# Fitting a minibinder to a GntR C-terminal domain

How can a small protein cover a patch of leucine and isoleucine while accommodating the charged and polar groups around it? That was the problem posed by a largely helical site on the GntR C-terminal domain-containing protein from Ferrovibrio sp. All structures and outcomes here came from computation, with no laboratory measurement behind them.

Target sequence: MLRILLESQAAGLAAERATPAQVARLRALTDQMHALITEKPHNYLMDLQVANNGFHEVLLEASASPRLVQITENLLDAPLLNGGFYVYSHEDMLRSVHHHRDIILAIENRDAELAKHAMKTHLRASYHTLIQGHSSKDAE

Starting minibinder, 82 residues: SDKEAKQLYNFFFKAAKVAYKDIQEMKKEQKKLEKLAKTSKKGRRALKRNKARQKRYKKVYKMLLVYLKKNGPGDVGLPVDV

Structure prediction before any mutation:
């Protein structure tokens, strides 16, 4: 709950405050993720994790809220490495990329409310994917 | 502006309430993990992670209380002891 509240607020602020360079970086990271999911080069899951972490780090920076950044960074155990894409299906990975594109769309249109809702949807969907994926692995 | 400052205060007040609830939930889970830790390595690892997470959330909660006390009416009206 607290993480979703903080990160959705950061997305809303990023919609109001992101520089063109930050938006371009978010887009580049998302395009990199999409290419990794499609091409599946050797060890692509590690690179996917790094790119996903980079997306969320740039978003937090783009909020331009030093106190929100400080608080959020103190909450995290590691740089957003809580789950593994190893439990994601191909469709789950693509859903995550589409969520990132919706967040970027909101930011490009300076629509803070859309950015908040898109981030919340993304984080909640990711939680369910991780829970279901771990349950399936445990049953094997 | 005064409007922006009030909005930020209200957001962090809400964040503090959510943090408090999350800490209480982690304390409840800790009790279950303490029983599991007596009989499994998986339980002991989960307990260690729970305690580390509580430490981070308690630090954040205290940071929020300090901010709210400095930037509001003084008495925040939230529990101090976590």
């Amino acid at each position: 709950m607290l993480r979703i509240l903080l990160e959705s607020q950061a997305a809303g602020l990023a919609a109001e405050r992101a520089t063109p360079a930050q938006v371009a970086r978010l887009r580049a990271l998302t395009d990199q993720m999409h290419a990794l999911i499609t091409e599946k080069p050797h060890n692509y899951l590690m690179d996917l994790q790094v790119a996903n972490n980079g997306f969320h780090e740039v978003l937090l920076e783009a909020s331009a809220s030093p106190r929100l950044v400080q608080i959020t960074e103190n909450l995290l155990d590691a740089p957003l490495l809580n789950g593994g894409f190893y439990v994601y299906s191909h469709e789950d990975m693509l859903r995550s990329v589409h969520h990132h594109r919706d967040i970027i769309l909101a930011i490009e249109n300076r629509d803070a409310e859309l950015a908040k809702h898109a981030m919340k949807t993304h984080l909640r969907a990711s939680y369910h994917t991780l829970i279901q994926g771990h349950s399936s692995k445990d049953a094997e | 502006s005064d409007k922006e400052a009030k909005q930020l205060y209200n957001f962090f007040f809400k964040a503090a309430k959510v943090a408090y609830k999350d800490i209480q939930e982690m304390k409840k889970e800790q009790k279950k993990l303490e029983k599991l830790a007596k009989t499994s390595k998986k339980g002991r690892r989960a307990l260690k992670r729970n305690k580390a997470r509580q430490k981070r959330y308690k630090k954040v909660y205290k940071m929020l209380l300090v901010y709210l006390k400095k930037n509001g009416p003084g008495d925040v009206g939230l529990p101090v002891d976590v």

The binder met the site with two helices. The first laid F11, F12, K14, V18 and D22 against the target, and the second contributed R56, Y57, K59, V60, M63, L64 and Y67. Every swap was in the binder, and each mutant was built from and compared with the template, meaning the best design up to that point.

## 1. Positions 12 and 22

Swapping F to R at position 12 and D to H at position 22 was computed to be strongly unfavorable. F12 had rested against target R67, L68 and I71, while D22 had hydrogen-bonded to the backbone of target L2. The mutant could not be placed reliably. Arginine may have suited neither the hydrocarbon surface nor the positive R67, but either swap could have been responsible.

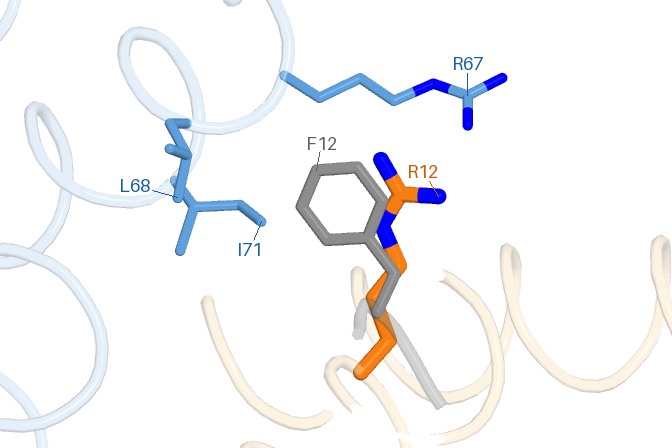
F to R at position 12, with the old side chain in gray, the new in orange and target R67, L68 and I71 in blue. Here and below, any dashes link polar atoms that lie close in one sampled model; a bond that most other predictions lack is treated as absent in the text.

## 2. Positions 15 and 60

With A to W at position 15 and V to S at position 60, the mutant scored far below the template. A15 had just brushed target L2, L5 and L6, and V60 had covered target N74 and L75. No trustworthy arrangement emerged, so crowding by tryptophan and lost hydrophobic cover with serine remained conjectures.

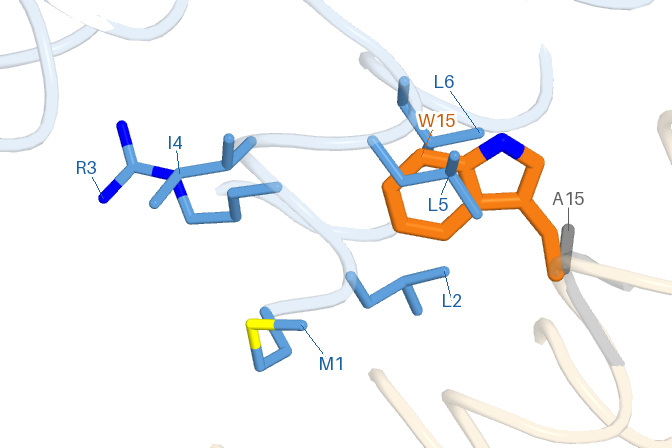
A to W at position 15, laid onto the template's pose, near target L2, L5 and L6.

## 3. Positions 51 and 69

K to L at position 51, together with K to H at position 69, was predicted to be tolerated, ranking about level with the template. Neither second-helix position touched the target consistently before or after, which probably explained the indifference. The template was kept.

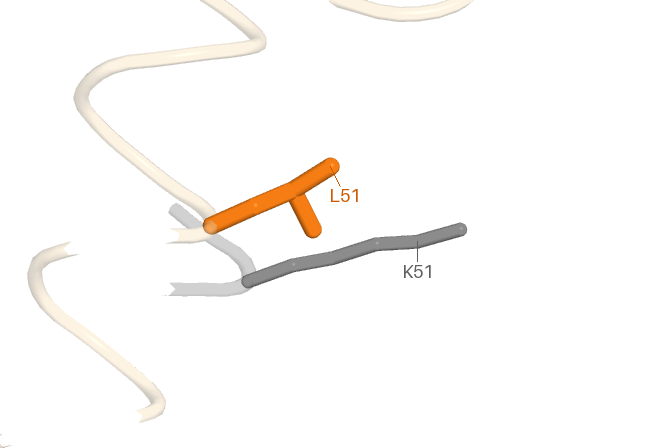
K to L at position 51, with no target residue near enough to draw.

## 4. Positions 11 and 64

The mutant carrying F to M at position 11 and L to A at position 64 ranked far worse. The F11 ring had spanned target L5, L6 and Q9, whereas methionine met Q9 and L68. Alanine hardly reached target I71, which L64 had covered. Binder V60 picked up I71, but M63 lost target N74. Both swaps plausibly thinned the hydrophobic core of the interface.

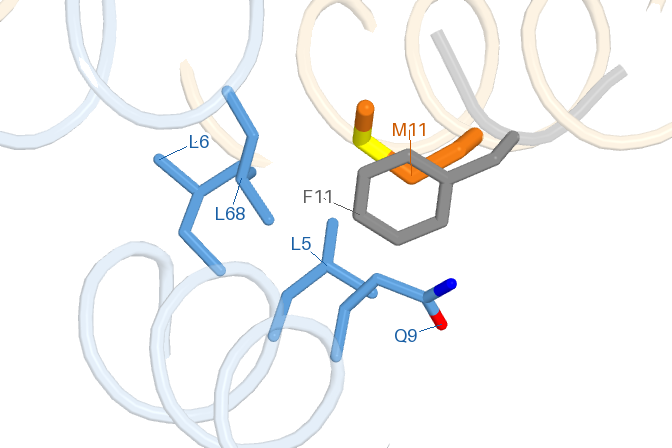
F to M at position 11, beside target L5, L6, Q9 and L68.

## 5. Positions 11 and 56

Changing F to Y at position 11 and R to I at position 56 was predicted to be severely damaging. Tyrosine kept the ring's contacts and added a hydrogen bond to the backbone of target L5. Isoleucine lay against target A78 and L81, giving up arginine's salt bridge to target D77 and its hydrogen bond to the L75 backbone. Those polar losses offered a likely explanation, although tyrosine could have contributed.

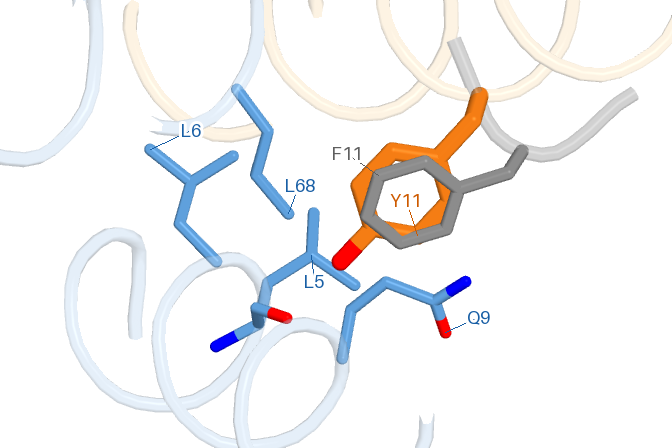
F to Y at position 11, among target L5, L6, Q9 and L68.

## 6. Positions 22 and 28

D to E at position 22, with K to A at position 28, scored above the template. Glutamate, one methylene longer than aspartate, preserved the hydrogen bond to the backbone of target L2. It also reached target M1, leaning on it and hydrogen-bonding to its backbone. Exposed amide groups at the start of a helix generally welcome a carboxylate. Position 28 made no lasting contact, so E22 was the likelier cause, though it was not tested alone. Both swaps entered the template.

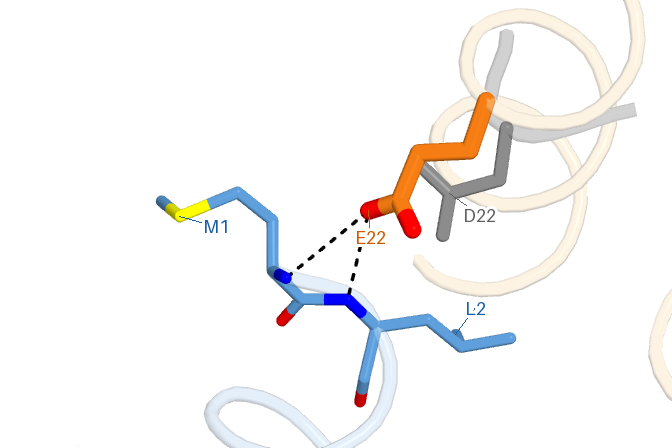
D to E at position 22, next to target M1 and L2.

## 7. Positions 7 and 8

The pairing of Q to R at position 7 and L to E at position 8 was computed to be favorable. Q7 had lacked a regular partner, but arginine formed a salt bridge with target E16, despite the like charge of target R17 nearby. L8 had grazed target S65, and glutamate grazed both S65 and R67. Elsewhere, binder R56 shifted from target A78 to D77, and binder R49 left target L80. Better charge matching at the rim may have driven the gain, and both swaps were carried forward into the template.

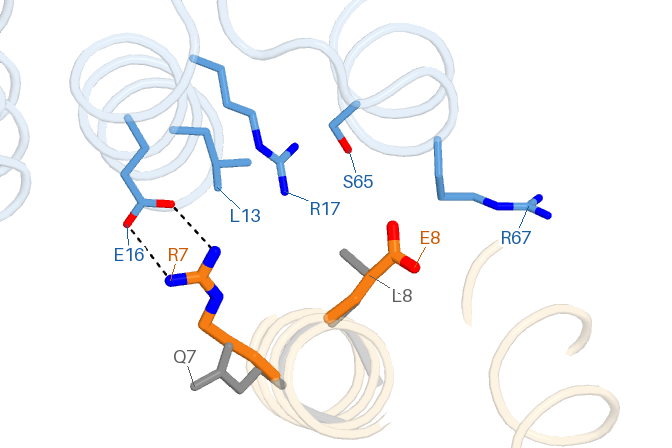
Q to R at position 7 and L to E at position 8, with target L13, E16, R17, S65 and R67.

## 8. Positions 15 and 18

A to Q at position 15 and V to I at position 18 produced a mutant that ranked much worse. Glutamine pressed against target L2, which alanine had only skimmed. Isoleucine kept valine's contact with L2 but lost target L5, as did binder F11 and K14, while binder E22 slipped off L2. The added bulk may have propped the first helix away from the target.

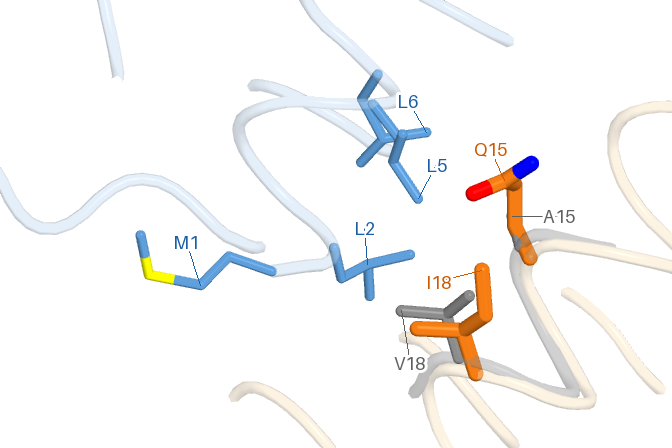
A to Q at position 15 and V to I at position 18, facing target M1, L2, L5 and L6.

## 9. Positions 11 and 15

Swapping F to G at position 11 and A to V at position 15 was predicted to be highly damaging. Of the ring's contacts with target L5, L6 and Q9, only a faint touch on Q9 survived. Valine engaged target L2 and L6, and binder E8 gained a salt bridge to target R17 and a hydrogen bond to S65. These additions apparently could not replace the ring, and glycine also tends to destabilize helices.

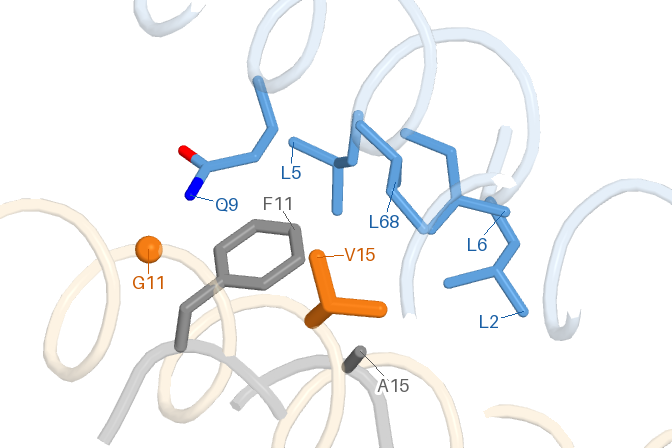
F to G at position 11 and A to V at position 15, with target L2, L5, L6, Q9 and L68.

## 10. Positions 22 and 57

A mutant with E to W at position 22 and Y to K at position 57 scored far below the template. Glutamate had contacted target M1 and L2 and accepted a hydrogen bond from the L2 backbone, whereas tryptophan scarcely met M1. Lysine retained tyrosine's neighbors, target L2 and L75, but brought a charge near those leucines. Either mismatch could have been costly.

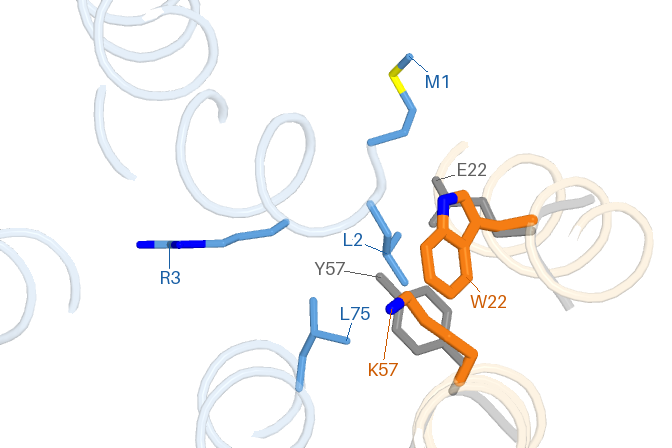
E to W at position 22 and Y to K at position 57, near target M1, L2, R3 and L75.

## 11. Positions 6 and 11

K to R at position 6, combined with F to L at position 11, ranked worse. Position 6 stayed out of regular contact. Leucine held target L5 and Q9 but missed L6, while binder V18 and E22 lost packing against target L5 and L2, respectively. Hydrophobicity alone seemed insufficient at position 11, where the ring's reach probably mattered.

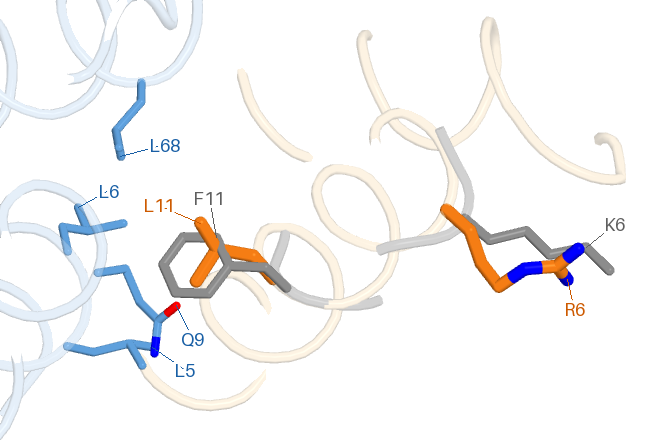
K to R at position 6 and F to L at position 11, with target L5, L6, Q9 and L68.

## 12. Positions 11 and 64

Combining F to L at position 11 with L to A at position 64 was computed to be very unfavorable. Leucine again missed target L6, though it reached L68, and alanine nearly lost target I71. Binder R56 also gave up its hydrogen bond to target L75. The fall was steeper than for the previous mutant, which shared the swap at position 11, suggesting that shortening L64 carried its own cost.

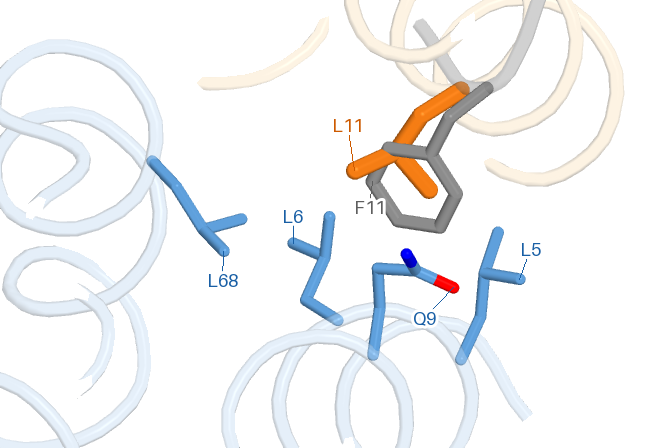
F to L at position 11, amid target L5, L6, Q9 and L68.

## 13. Positions 11 and 57

With F to M at position 11 and Y to W at position 57, the design ranked far worse. Methionine again traded target L5 and L6 for L68. Tryptophan kept tyrosine's contacts with target L2 and L75, but the neighboring binder R56 lost its hydrogen bond to L75. The repeated pattern cast suspicion on methionine without clearing tryptophan.

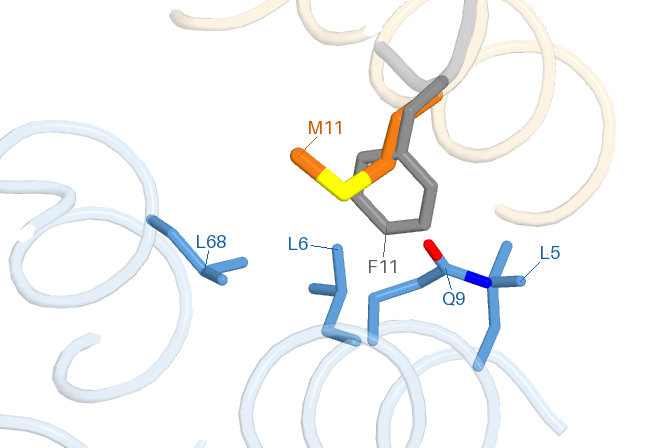
F to M at position 11, alongside target L5, L6, Q9 and L68.

## 14. Positions 56 and 64

R to M at position 56 and L to G at position 64 were together predicted to be severely damaging. Methionine lay along target N74, L75 and A78, but lacked arginine's hydrogen bond to the L75 backbone and its contact with D77. Glycine had no side chain to offer target I71. The second helix had probably lost both a polar anchor and a hydrophobic support.

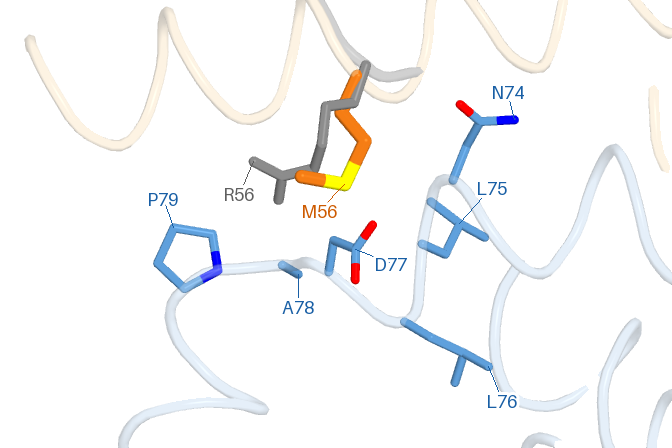
R to M at position 56, beside target N74 through P79.

## 15. Positions 8 and 19

After swaps of E to Q at position 8 and A to K at position 19, the mutant scored far below the template. E8 had lightly touched target S65 and R67, and A19 had just reached target L2. The new placement was too uncertain for contacts to explain the result. Removing a negative charge near R67 and putting a long, charged side chain beside L2 were both possible causes.

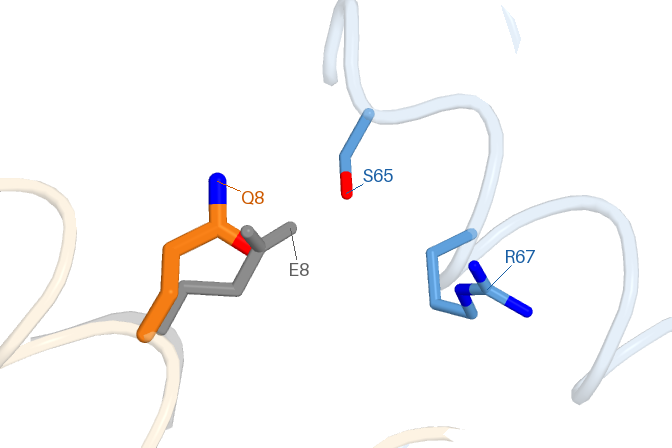
E to Q at position 8, laid onto the template's pose, near target S65 and R67.

## 16. Positions 4 and 11

E to D at position 4, with F to Y at position 11, was computed to be unfavorable. The shorter acid lost a marginal contact with target R17. Tyrosine kept target Q9 but, unlike in mutant 5, left L5 and L6. Both tyrosine mutants fell despite different contacts, hinting that a hydroxyl suited this spot poorly, although neither isolated it.

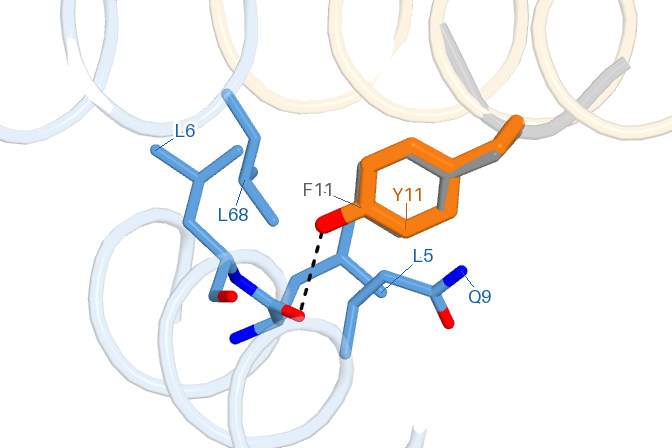
F to Y at position 11, with target L5, L6, Q9 and L68.

## 17. Positions 19 and 57

The mutant bearing A to Q at position 19 and Y to K at position 57 ranked much worse. Glutamine made fuller contact with target L2 than alanine had, but lysine this time abandoned target L2 and L75. Binder R56 lost its backbone hydrogen bond too. Losing the ring that bridged those leucines was a plausible cause, as was crowding at position 19.

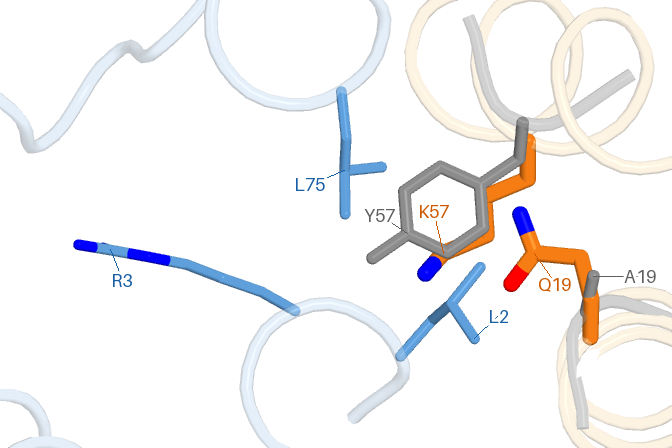
A to Q at position 19 and Y to K at position 57, near target L2, R3 and L75.

## 18. Positions 14 and 67

Changing K to Y at position 14 and Y to Q at position 67 gave a design that scored below the template. Each position kept its partner, target L5 and R67, respectively. Binder R56 lost target D77, while binder A19 and E22 gained contacts at the target's N-terminus. These mixed changes did not clearly explain the decline.

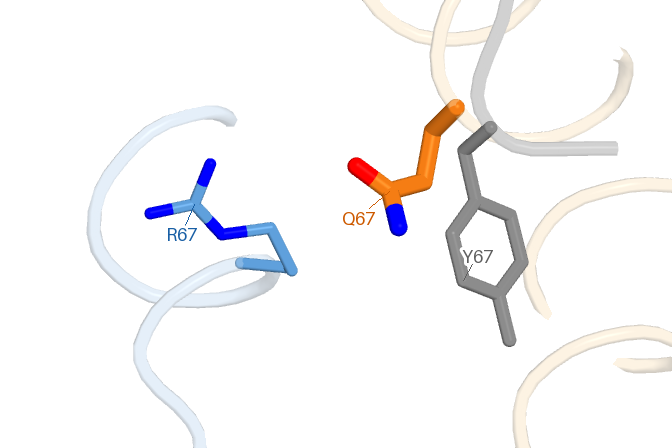
Y to Q at position 67, beside target R67.

## 19. Positions 56 and 57

R to K at position 56, alongside Y to W at position 57, was predicted to be damaging. Lysine preserved the charge, yet only skimmed target N74 and D77 and made no hydrogen bond to L75. Tryptophan still met target L2 and L75, while binder V60 and M63 lost target N74. Arginine's longer, forked side chain may have mattered beyond its charge, or the larger ring may have disturbed the helix's fit.

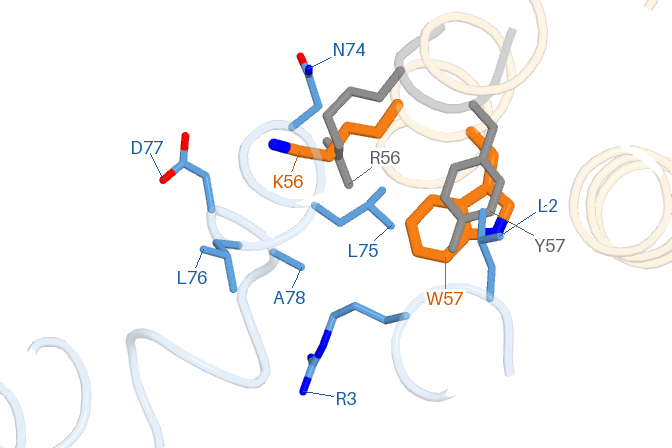
R to K at position 56 and Y to W at position 57, with target L2, R3 and N74 through A78.

## The best design and what the predictions favored

The best design was mutant 7, which ranked far better than the start and had a confidently predicted interface. It carried Q to R at position 7, L to E at position 8, D to E at position 22 and K to A at position 28.

Final sequence: SDKEAKREYNFFFKAAKVAYKEIQEMKAEQKKLEKLAKTSKKGRRALKRNKARQKRYKKVYKMLLVYLKKNGPGDVGLPVDV

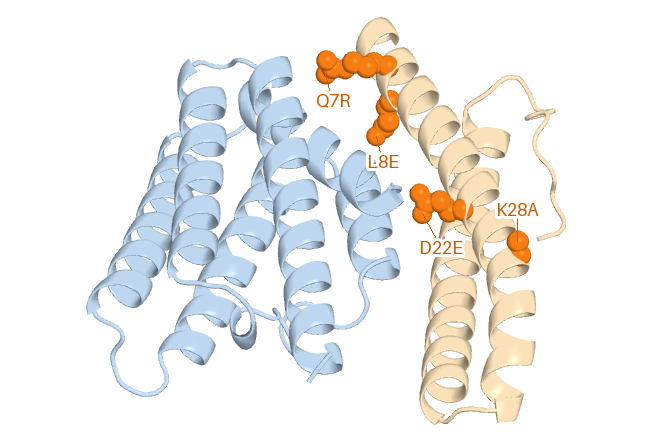
The whole final complex, with the target pale blue, the binder pale orange and side chains that differ from the start as orange spheres.

The predictions favored a hydrophobic center on the binder: phenylalanine at position 11 against target L5, L6 and Q9, tyrosine at 57 across target L2 and L75, and phenylalanine at 12 with leucine at 64 over target I71. Binder K14, V18, V60, M63 and Y67 extended that cover.

At the edges, they favored polar side chains with enough reach: arginine at position 7 for target E16, glutamate at 8 near target R67, glutamate at 22 for the target L2 backbone, and arginine at 56 for target L75 and D77. Binder K59 added a hydrogen bond to target N74.

Because swaps came in pairs, these individual preferences remained inferences. Within that limit, the predictions argued against replacing the binder's F11 or R56, shrinking L64, putting charge at positions 12 or 57, or enlarging the alanines at 15 and 19, where the first helix approached the target's leucines.